# Fitting an antibody to a phage gp6-like head-tail connector protein

How does an antibody cover a hydrophobic patch that has charges of both signs around it? That was the problem posed by this largely helical site on a phage gp6-like head-tail connector protein. Its aromatic and aliphatic side chains offered surface to bury, but they lay among basic and acidic groups that are costly to strip of water. All the structures and binding effects described here were inferred by computation, and none was observed experimentally.

The target sequence: MAEPNMKNEYSERFDQLRKNRVEMSFHKYGPAKTNFKDKLVDALKTHDLCIEKYKETKNTEYLVDAANYLMFEFMYPQLDGAYFKATDSDESAGTVGEAIGEWGL

The starting antibody Fv: VH: QVQLQESGAGLVKPSETLSLTCGVAGGSNVAYLWSWIRQPPGKGLEWIGEIDQGGYANYNPSLKSRVTISVDTSKSQFSLKLSSVTAADTAVYYCARGYLFLSRTDYFQYWGQGTLVTVSS VL: DIQMTQSPSILSASVGDRVTITCRASQSISHYLAWYQQKPGKAPTLVIYDATLLQSGVPSRFSGTESGTEFTLTISSLQPDDFATYYCQQYYDLPLTFGQGTKLEIK

Predicted complex (target, then binder):
């Protein structure tokens, strides 16, 4: 079975830009944790503003910023009742079991 | 719509502390960066410093030893204190706000009207 | 500190002229440059952000360009309302710095 060609389906450049932006923000403004954990900054609303700026400017740098605000909401959810559960929670039948063999028994 | 308004004493004696407050109306808790900027009469603009919602401040190195910026989120206010003032500190003082998009958004969409502070004996 | 050098300091022009104000950065600042207009007794107002992008509500006769470390503000057909002082500002790194200003005098 062929592996996906991740060169066409994934951008390392996007990830590196995203990490660089977080690192620069840390150096200029300090740690971000308190802003999101203590609800000082609304991550989803700020994400939406980034999308608006992208639409106005066509500058994809705003997409990098938007992605980081989604990451902060994931790390420090502000929405009441937020949780993580795989959207397809059915086990993939048997394929994983075959791969790990008996030591996973 | 966001509105910014500077307040404080318009006359300060040399060697004393200049103290100003910026009131913020119509704001939201989106990532914002609040700055103080000054302009001596007939001269250009000088960035004094900035503060974010979490209270993290950065200052112009030329003023860092004399300046403190603070935020009071319960009053929707941020403040400037500049100690040991001289006549060279006479200027119009503006508060201003930009969006904080993680590191590169320090242009100012919203400005207060400005307040003149005169340092005189 | 990143130095922003504006030229000219004073620009005299007639209504209808095409005028260009230049700002040069002492190092690369990418697109992180803004232009402000300031009228006497008033606070500055944003004209251009991200070097080339027009702020909402600003007339389309204003435009910005970027080439290396040189940035321009151009007014394609000068109007009487454009009499003001113009400042560039970099926001690539701290401390934030402004150009010294260009006073645009209309005939």
């Amino acid at each position: 079975m062929a592996e996906p060609n991740m060169k066409n389906e994934y951008s390392e450049r996007f990830d590196q830009l995203r990490k660089n932006r977080v690192e620069m923000s840390f150096h200029k403004y300090g740690p971000a944790k308190t802003n999101f954990k203590d609800k000082l900054v609304d991550a989803l609303k700020t994400h939406d503003l980034c999308i608006e700026k992208y639409k106005e400017t066509k500058n994809t740098e705003y997409l990098v910023d938007a992605a980081n605000y989604l990451m902060f909401e994931f790390m420090y959810p502000q929405l009441d009742g937020a949780y993580f559960k795989a959207t397809d929670s059915d086990e993939s039948a048997g394929t994983v079991g075959e791969a790990i063999g008996e030591w996973g028994l | 719509q966001v509105q910014l308004q500077e307040s404080g004493a318009g006359l300060v004696k040399p060697s004393e502390t200049l103290s100003l407050t910026c009131g913020v109306a119509g704001g939201s808790n989106v990532a914002y960066l609040w700055s103080w900027i000054r302009q001596p009469p007939g001269k250009g603009l000088e960035w004094i410093g900035e503060i974010d919602q979490g209270g993290y401040a950065n200052y112009n190195p030329s003023l860092k030893s004399r300046v403190t910026i603070s935020v009071d989120t319960s009053k929707s206010q941020f403040s400037l204190k500049l100690s040991s003032v001289t006549a060279a500190d006479t200027a119009v003082y503006y508060c201003a706000r930009g969006y904080l998009f993680l590191s590169r958004t320090d242009y100012f969409q919203y400005w207060g009207q400005g307040t003149l502070v005169t340092v005189s004996s | 500190d990143i130095q922003m050098t504006q030229s000219p300091s004073i620009l005299s022009a007639s209504v209808g002229d095409r005028v260009t104000i230049t700002c040069r950065a002492s190092q690369s600042i990418s697109h992180y440059l803004a232009w402000y207009q300031q009228k006497p007794g008033k606070a500055p107002t944003l004209v251009i952000y991200d070097a080339t992008l027009l702020q909402s509500g600003v007339p389309s006769r204003f435009s910005g360009t970027e080439s290396g470390t040189e940035f321009t503000l151009t007014i394609s057909s000068l109007q009487p309302d454009d009499f003001a002082t113009y400042y560039c500002q970099q926001y690539y790194d701290l401390p934030l710095t402004f150009g010294q200003g260009t006073k645009l005098e209309i005939k």

H: and L: mark the antibody's heavy and light chains, and residues without a prefix belong to the target. Numbering runs sequentially along each chain and follows no antibody scheme. Each variant was built on the best design so far, the baseline, and compared with it.

## CDR-H3 and the loops around it

We began with H:Q53F/H:R104Y, whose predicted effect was negative. In CDR-H2, H:Q53 had hydrogen-bonded to the backbone of L40 and rested against V41, and a phenylalanine side chain cannot supply that bond. In CDR-H3, H:R104 had lain against the like-charged R21. The variant could not be placed confidently on the target, so any relief of that repulsion remained unknown.

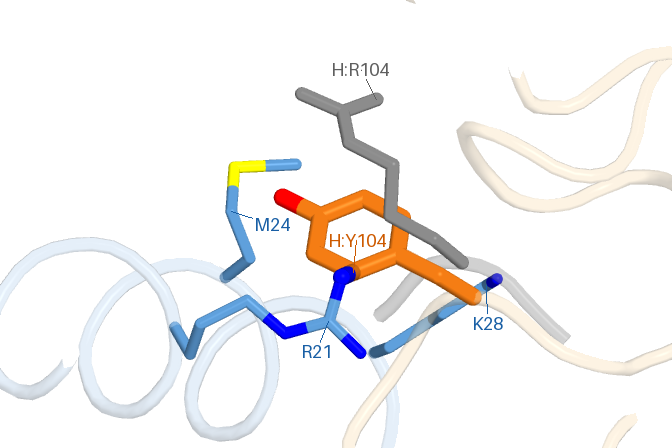
H:R104Y near R21, M24 and K28, with the old side chain in gray, the new one in orange and target residues in blue. Each close-up shows one of several predicted models, with close polar atoms joined by dashes; a bond that most other predictions lack is treated as absent in the text.

For H:N58Y/H:L102R/H:Q109K, the predicted effect was also negative. H:N58 in CDR-H2 had bonded to the backbone of K28. In CDR-H3, H:L102 had nestled against S25, N68 and Y69, while H:Q109 only grazed K53. Putting a charge in the leucine's place may have been costly, but no reliable binding geometry emerged to test that idea.

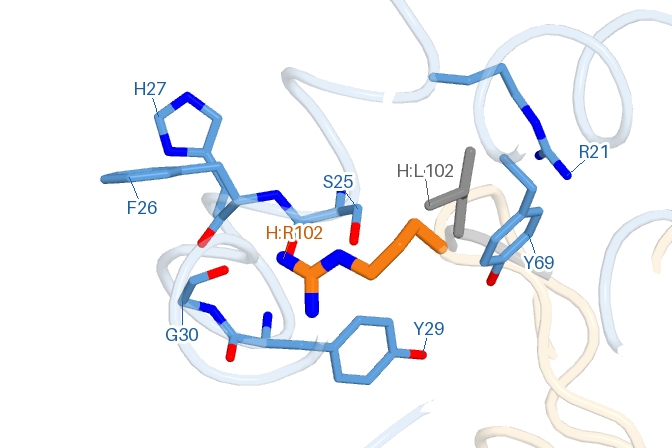
H:L102R, overlaid on the baseline pose, with R21, S25, Y29 and Y69.

Next came H:E50W/H:F101Y/H:R104Y, with a negative predicted effect. H:E50 in CDR-H2 had hardly reached Y29, whereas H:F101 in CDR-H3 had been surrounded by L49, C50, K53, Y62 and D65. An added hydroxyl might fit poorly there, although the modelled complex was uncertain and either of the other substitutions could have been responsible.

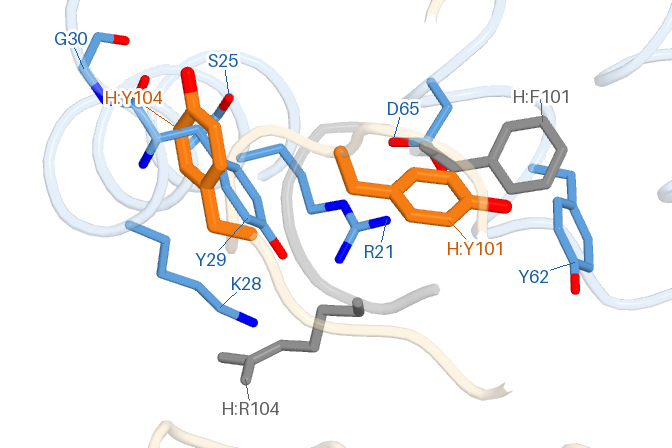
H:F101Y/H:R104Y, superimposed on the baseline pose, with R21, Y29, Y62 and D65.

The predicted effect of H:N29W/H:S103N was negative. H:N29 in CDR-H1 had met D42 backbone to backbone. H:S103 in CDR-H3 had bonded to R21, touched M24 and used its backbone to bond to K28. Larger side chains could have disturbed these close approaches, but their positions could not be established.

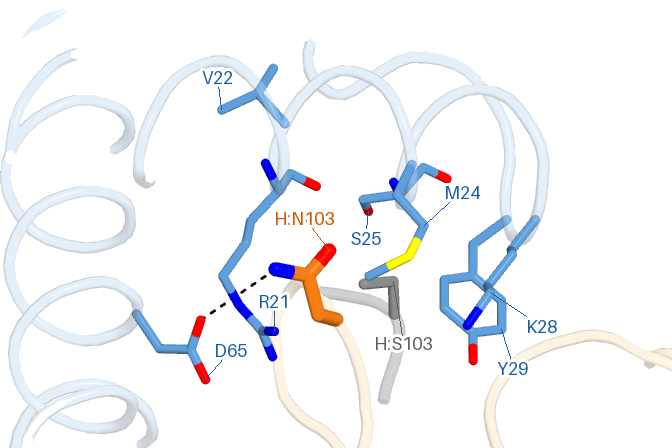
H:S103N among R21, M24, S25 and K28.

H:V30I/H:F101V/L:D50S likewise gave a negative predicted effect. H:V30 in CDR-H1 had leaned on K45 and T46, and L:D50 in CDR-L2 had bonded to Y62. Valine probably could not span the surface that H:F101 had covered, although with no dependable structure the blame could not be divided.

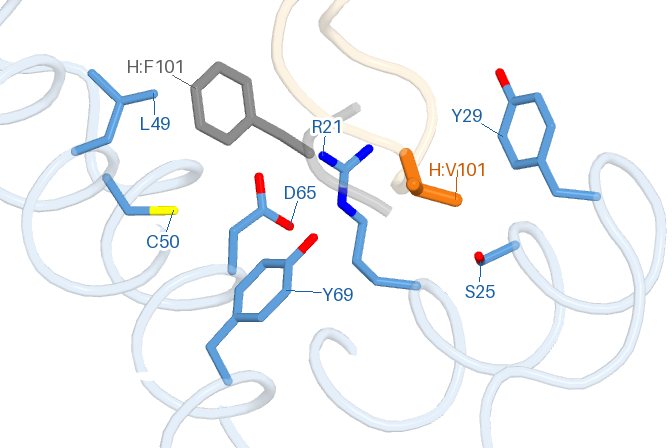
H:F101V, laid over the baseline pose, with L49, C50, D65 and Y69.

With H:G54S/H:D106Y/L:Y32N, the predicted effect was negative. H:G54 in CDR-H2 had only skimmed N35 and L40. H:D106 in CDR-H3 had formed a salt bridge with K28 and a hydrogen bond with Y29, and L:Y32 in CDR-L1 had bonded to E61. Removing the charge and shortening the tyrosine put those links at risk, but the new arrangement was unresolved.

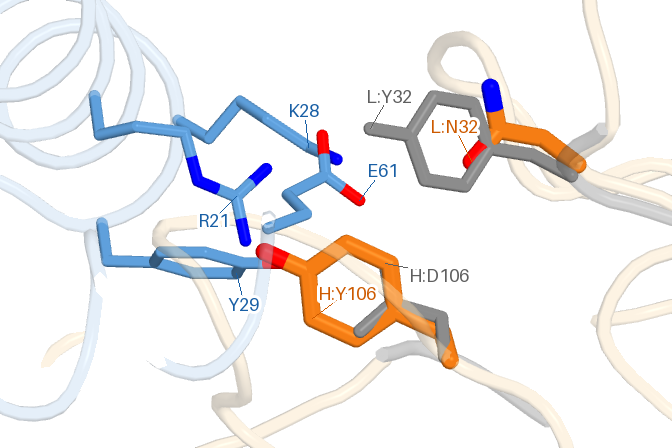
H:D106Y/L:Y32N, overlaid on the baseline pose, with R21, K28, Y29 and E61.

## Around R21, K28 and Y29

The single substitution H:N58D had a negative predicted effect. No trustworthy placement was found, but chemistry suggested a reason. Asparagine can donate a hydrogen bond, whereas charged aspartate can only accept one. If the partner on K28 was the backbone carbonyl, an attraction would have become a repulsion.

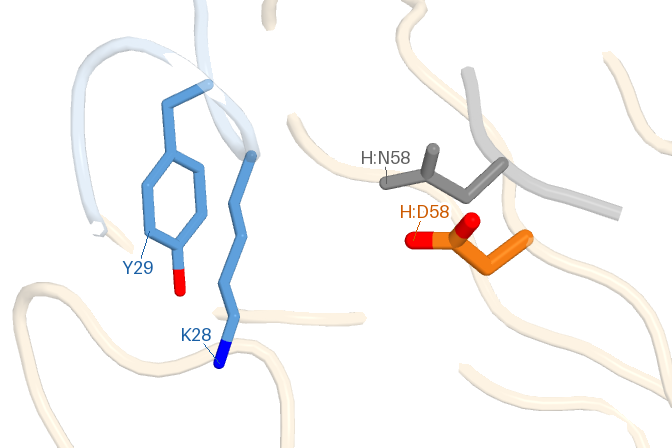
H:N58D beside K28 and Y29.

H:R104W was also tried alone, and its predicted effect was negative. It removed the positive charge next to R21, yet left the antibody without a convincing docked position. Perhaps a rigid, bulky ring did not suit this polar spot, which would also fit the earlier tyrosine variants. The starting design remained the baseline.

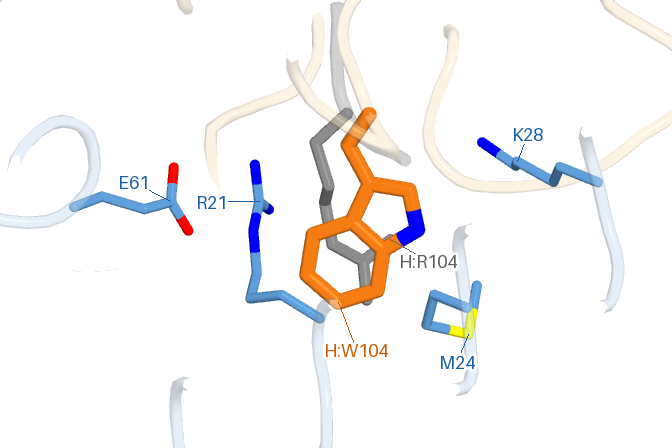
H:R104W with R21, M24, K28 and E61.

One residue further along CDR-H3, H:T105R had a positive predicted effect and became the baseline. The threonine had made no lasting contact, while the arginine hydrogen-bonded to Y29 despite lying near the like-charged K28. Around it, H:D106 lost its links to K28 and Y29, and H:S103 lost its backbone bond to K28. In exchange, H:Y107 bonded to K53 and the framework residue L:Y49 to E56. The benefit may therefore have come from a wider resettling of the interface as well as from the arginine's own bond.

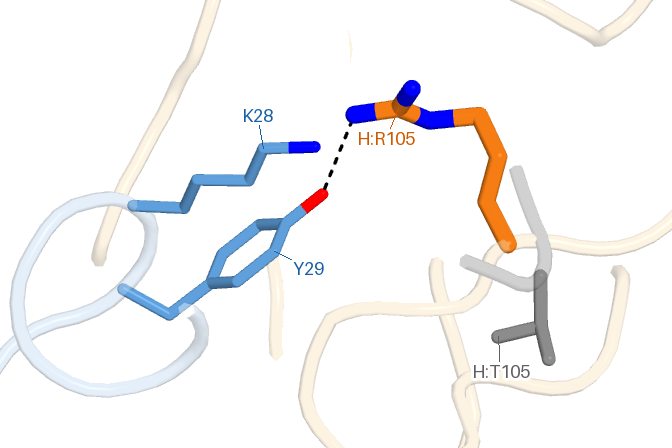
H:T105R beside K28 and Y29.

## The patch at Y69 and F72

On that baseline, H:L102F/L:Y32K had a strongly negative predicted effect. H:L102 had been lying against R21, S25, N68, Y69 and F72, with a backbone bond to Y69, while L:Y32 only brushed E61. The variant's geometry was too uncertain to say whether the larger ring, the new charge or their combination caused the loss.

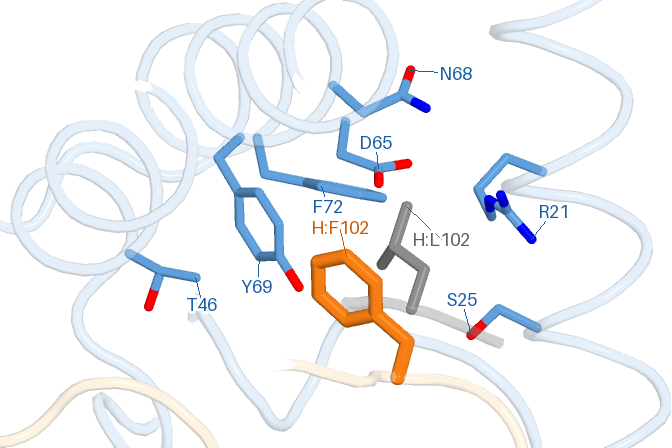
H:L102F, superimposed on the baseline pose, with R21, S25, N68, Y69 and F72.

For H:D52N/H:L102F, the predicted effect was positive, and both substitutions were carried forward. In CDR-H2, H:D52 had simply rested on Y29, whereas asparagine, which can act as a donor, bonded to that residue's backbone. H:F102 kept the leucine's packing partners and added V22 and D65, while its backbone bond moved from Y69 to S25. Fuller packing and the new bond could each have helped. The result also cast suspicion on L:Y32K in the previous variant.

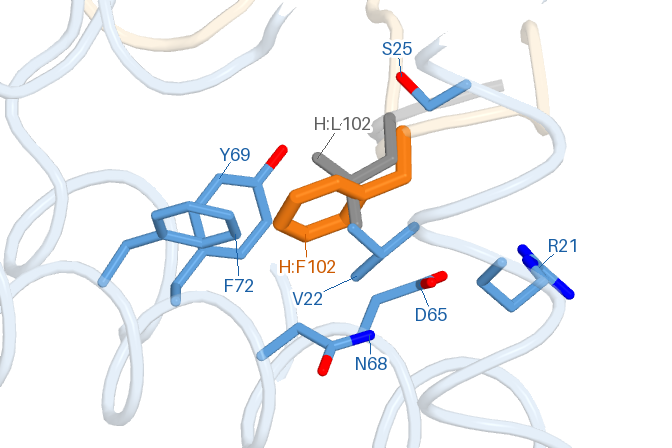
H:L102F among R21, V22, S25, D65, N68, Y69 and F72.

## The flanks at Y29, T57 and E61

H:L33V/L:L53I gave a negative predicted effect. H:L33 in CDR-H1 had made light contact with Y29, and the shorter valine no longer held it. In CDR-L2, L:I53 sat against T57 just as the leucine had. Elsewhere, H:Q53 came away from V41.

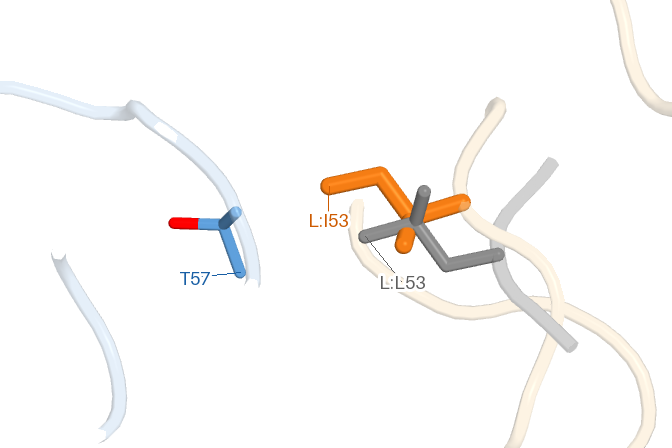
L:L53I next to T57.

Taken alone, H:L33V again had a negative predicted effect, so it needed no help from the light chain to cause a loss. Its contact with Y29 and that of H:Q53 with V41 disappeared once more, and a new bond from H:N29 to the K39 backbone did not compensate. The leucine may have helped to position the neighbouring loops.

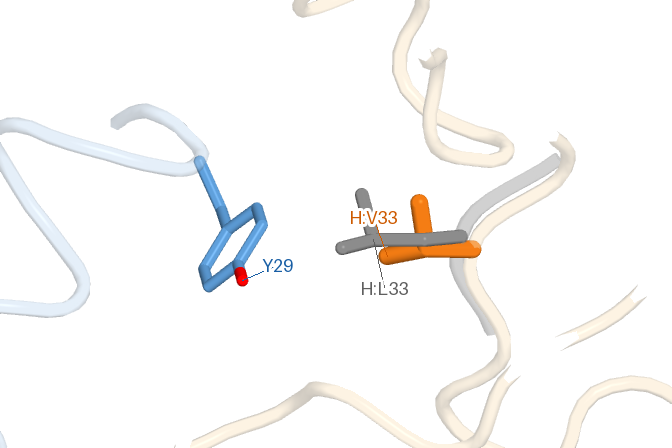
H:L33V next to Y29.

The predicted effect of H:W34L/H:R104S/L:L53I was positive, making it the baseline. By then H:R104 had acquired salt bridges with E61 and D65 and a bond to Y62, but it still pressed against R21. Serine gave up those interactions and hydrogen-bonded to R21 and E61, as a small neutral hydroxyl can between opposite charges. H:N29 also gained a bond to the L40 backbone.

Relief of repulsion was a plausible explanation, but it was not isolated. Neither H:W34 nor H:L34 in CDR-H1 made steady target contact, and L:I53 merely kept the contact with T57, yet either substitution could have contributed.

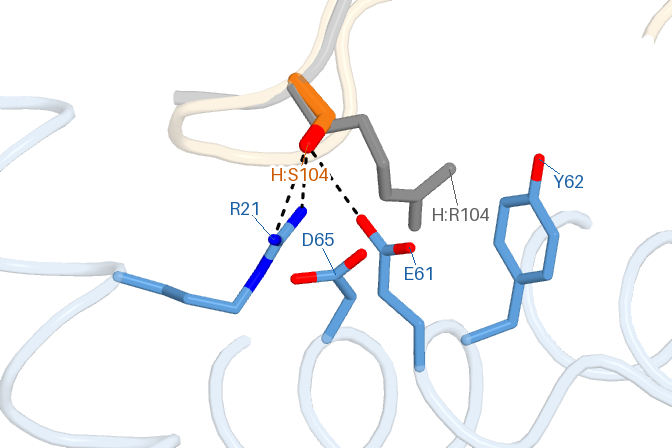
H:R104S with R21, E61, Y62 and D65.

## The middle of CDR-H3

H:N29S/H:F102L had a large negative predicted effect. H:S29 kept the backbone pairing with D42 but lost the bond to L40. Leucine still covered S25, Y69 and F72, but gave up V22, D65 and N68. H:Q53 also left V41, and H:L100 lost its backbone bond to Y69. New polar links, including a salt bridge from H:D106 to K28, did not offset the losses. This supported a role for the phenylalanine without separating it from that of H:N29.

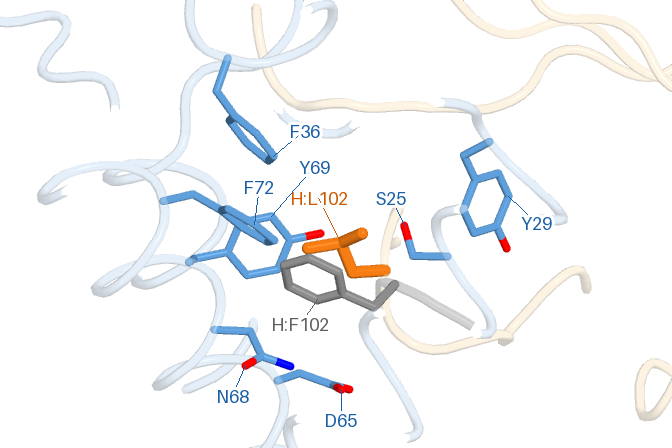
H:F102L with S25, D65, N68, Y69 and F72.

With H:F102Y/H:S103T, the predicted effect was again strongly negative. The tyrosine left V22, D65 and N68 for Y29, A32, N35 and F36, and bonded to the A32 backbone. H:S103 had lain against M24 and S25, but threonine lay against D65 and Y69, its backbone bond switching from K28 to Y29. In CDR-H1, H:N29 lost L40 and D42, and H:V30 lost T46. An extra hydroxyl and methyl group apparently shifted the loop enough to disturb its neighbour.

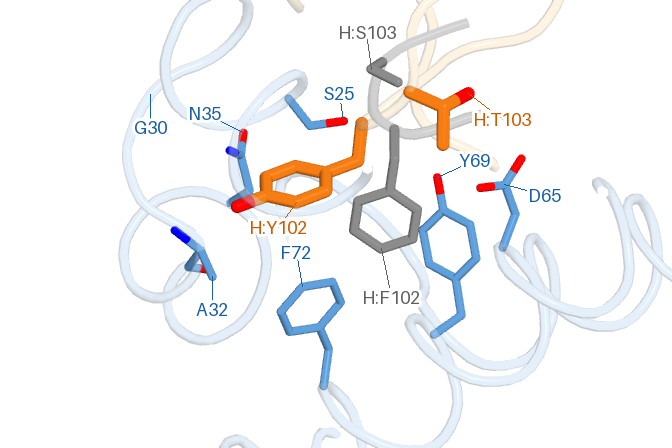
H:F102Y/H:S103T among S25, A32, N35, D65, Y69 and F72.

## The edges at V41 and T57

H:Q53Y/L:D50Q produced a strongly negative predicted effect. H:Q53 had rested on V41, whereas tyrosine only grazed L40. L:D50 had been in marginal contact with T57 and Y62, and glutamine bonded to N59 and Y62. Those bonds may have been outweighed by losses elsewhere, since H:N29 released L40, H:L100 lost its bond to Y69, and H:F101 came off D65.

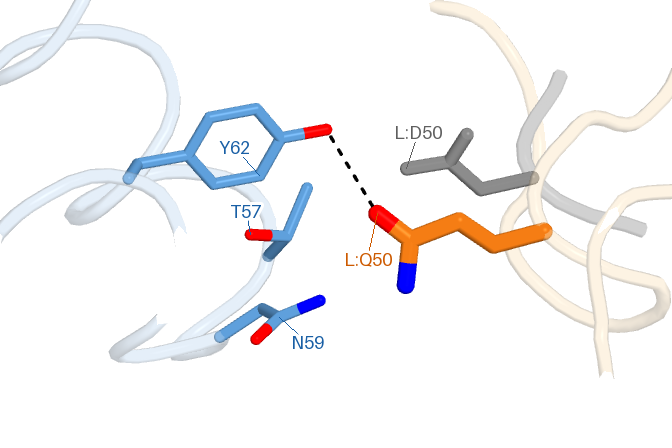
L:D50Q with T57, N59 and Y62.

For L:I53Q alone, the predicted effect was negative by a wide margin. Glutamine still lay against T57, and L:Y49 even gained a bond to K53, so the contacts did not explain the result. A compact nonpolar side chain may simply be cheaper to bury there than an amide.

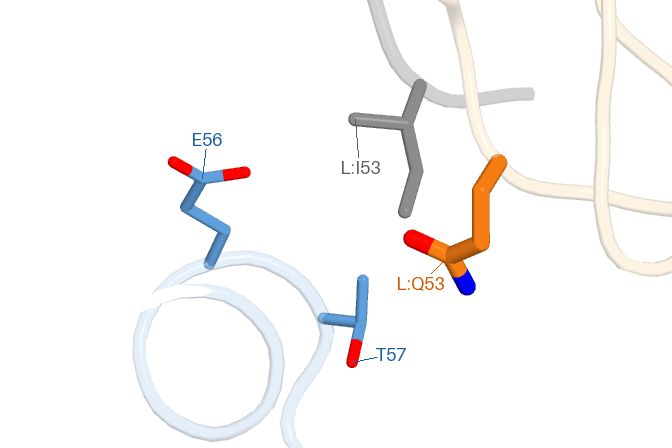
L:I53Q beside E56 and T57.

## The whole interface

The best design was the baseline established by H:W34L/H:R104S/L:L53I, which also carried H:D52N/H:L102F/H:T105R. It was predicted to be far better than the starting antibody, with moderate confidence in its modelled interface.

Its sequence: VH: QVQLQESGAGLVKPSETLSLTCGVAGGSNVAYLLSWIRQPPGKGLEWIGEINQGGYANYNPSLKSRVTISVDTSKSQFSLKLSSVTAADTAVYYCARGYLFFSSRDYFQYWGQGTLVTVSS VL: DIQMTQSPSILSASVGDRVTITCRASQSISHYLAWYQQKPGKAPTLVIYDATILQSGVPSRFSGTESGTEFTLTISSLQPDDFATYYCQQYYDLPLTFGQGTKLEIK

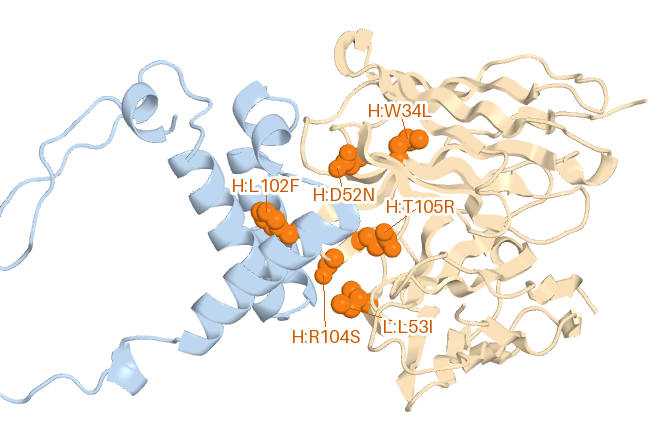
The final complex, with the target in pale blue, the antibody in pale orange and side chains that differ from the start as orange spheres.

So what did this target want from a binder? The predictions favored a hydrophobic centre in CDR-H3, with H:Y99 on L49, H:L100 on Y29, H:F101 among L49, C50 and Y62, and H:F102 across V22, Y69 and F72. Polar residues followed it: small serines at H:S103 and H:S104, a long donor at H:R105 reaching Y29, and H:D106 and H:Y107 engaging K53.

Around that centre, they favored amides at H:N29, H:N52 and H:N58 for bonding to the target's backbone, with H:V30 against K45 and T46, H:L33 against Y29 and H:Q53 against V41. The preferred light chain offered nonpolar L:I53 to T57, and the tyrosines L:Y32 and L:Y49 to E61 and E56.

The clearest things to avoid, each tested alone, were aspartate in place of H:N58, tryptophan where H:S104 ended up, valine in place of H:L33 and glutamine in place of L:I53. Replacing either central phenylalanine was also disfavored, though only ever tested alongside other substitutions. In these predictions, new hydrogen bonds did not rescue variants that gave up packing at the centre.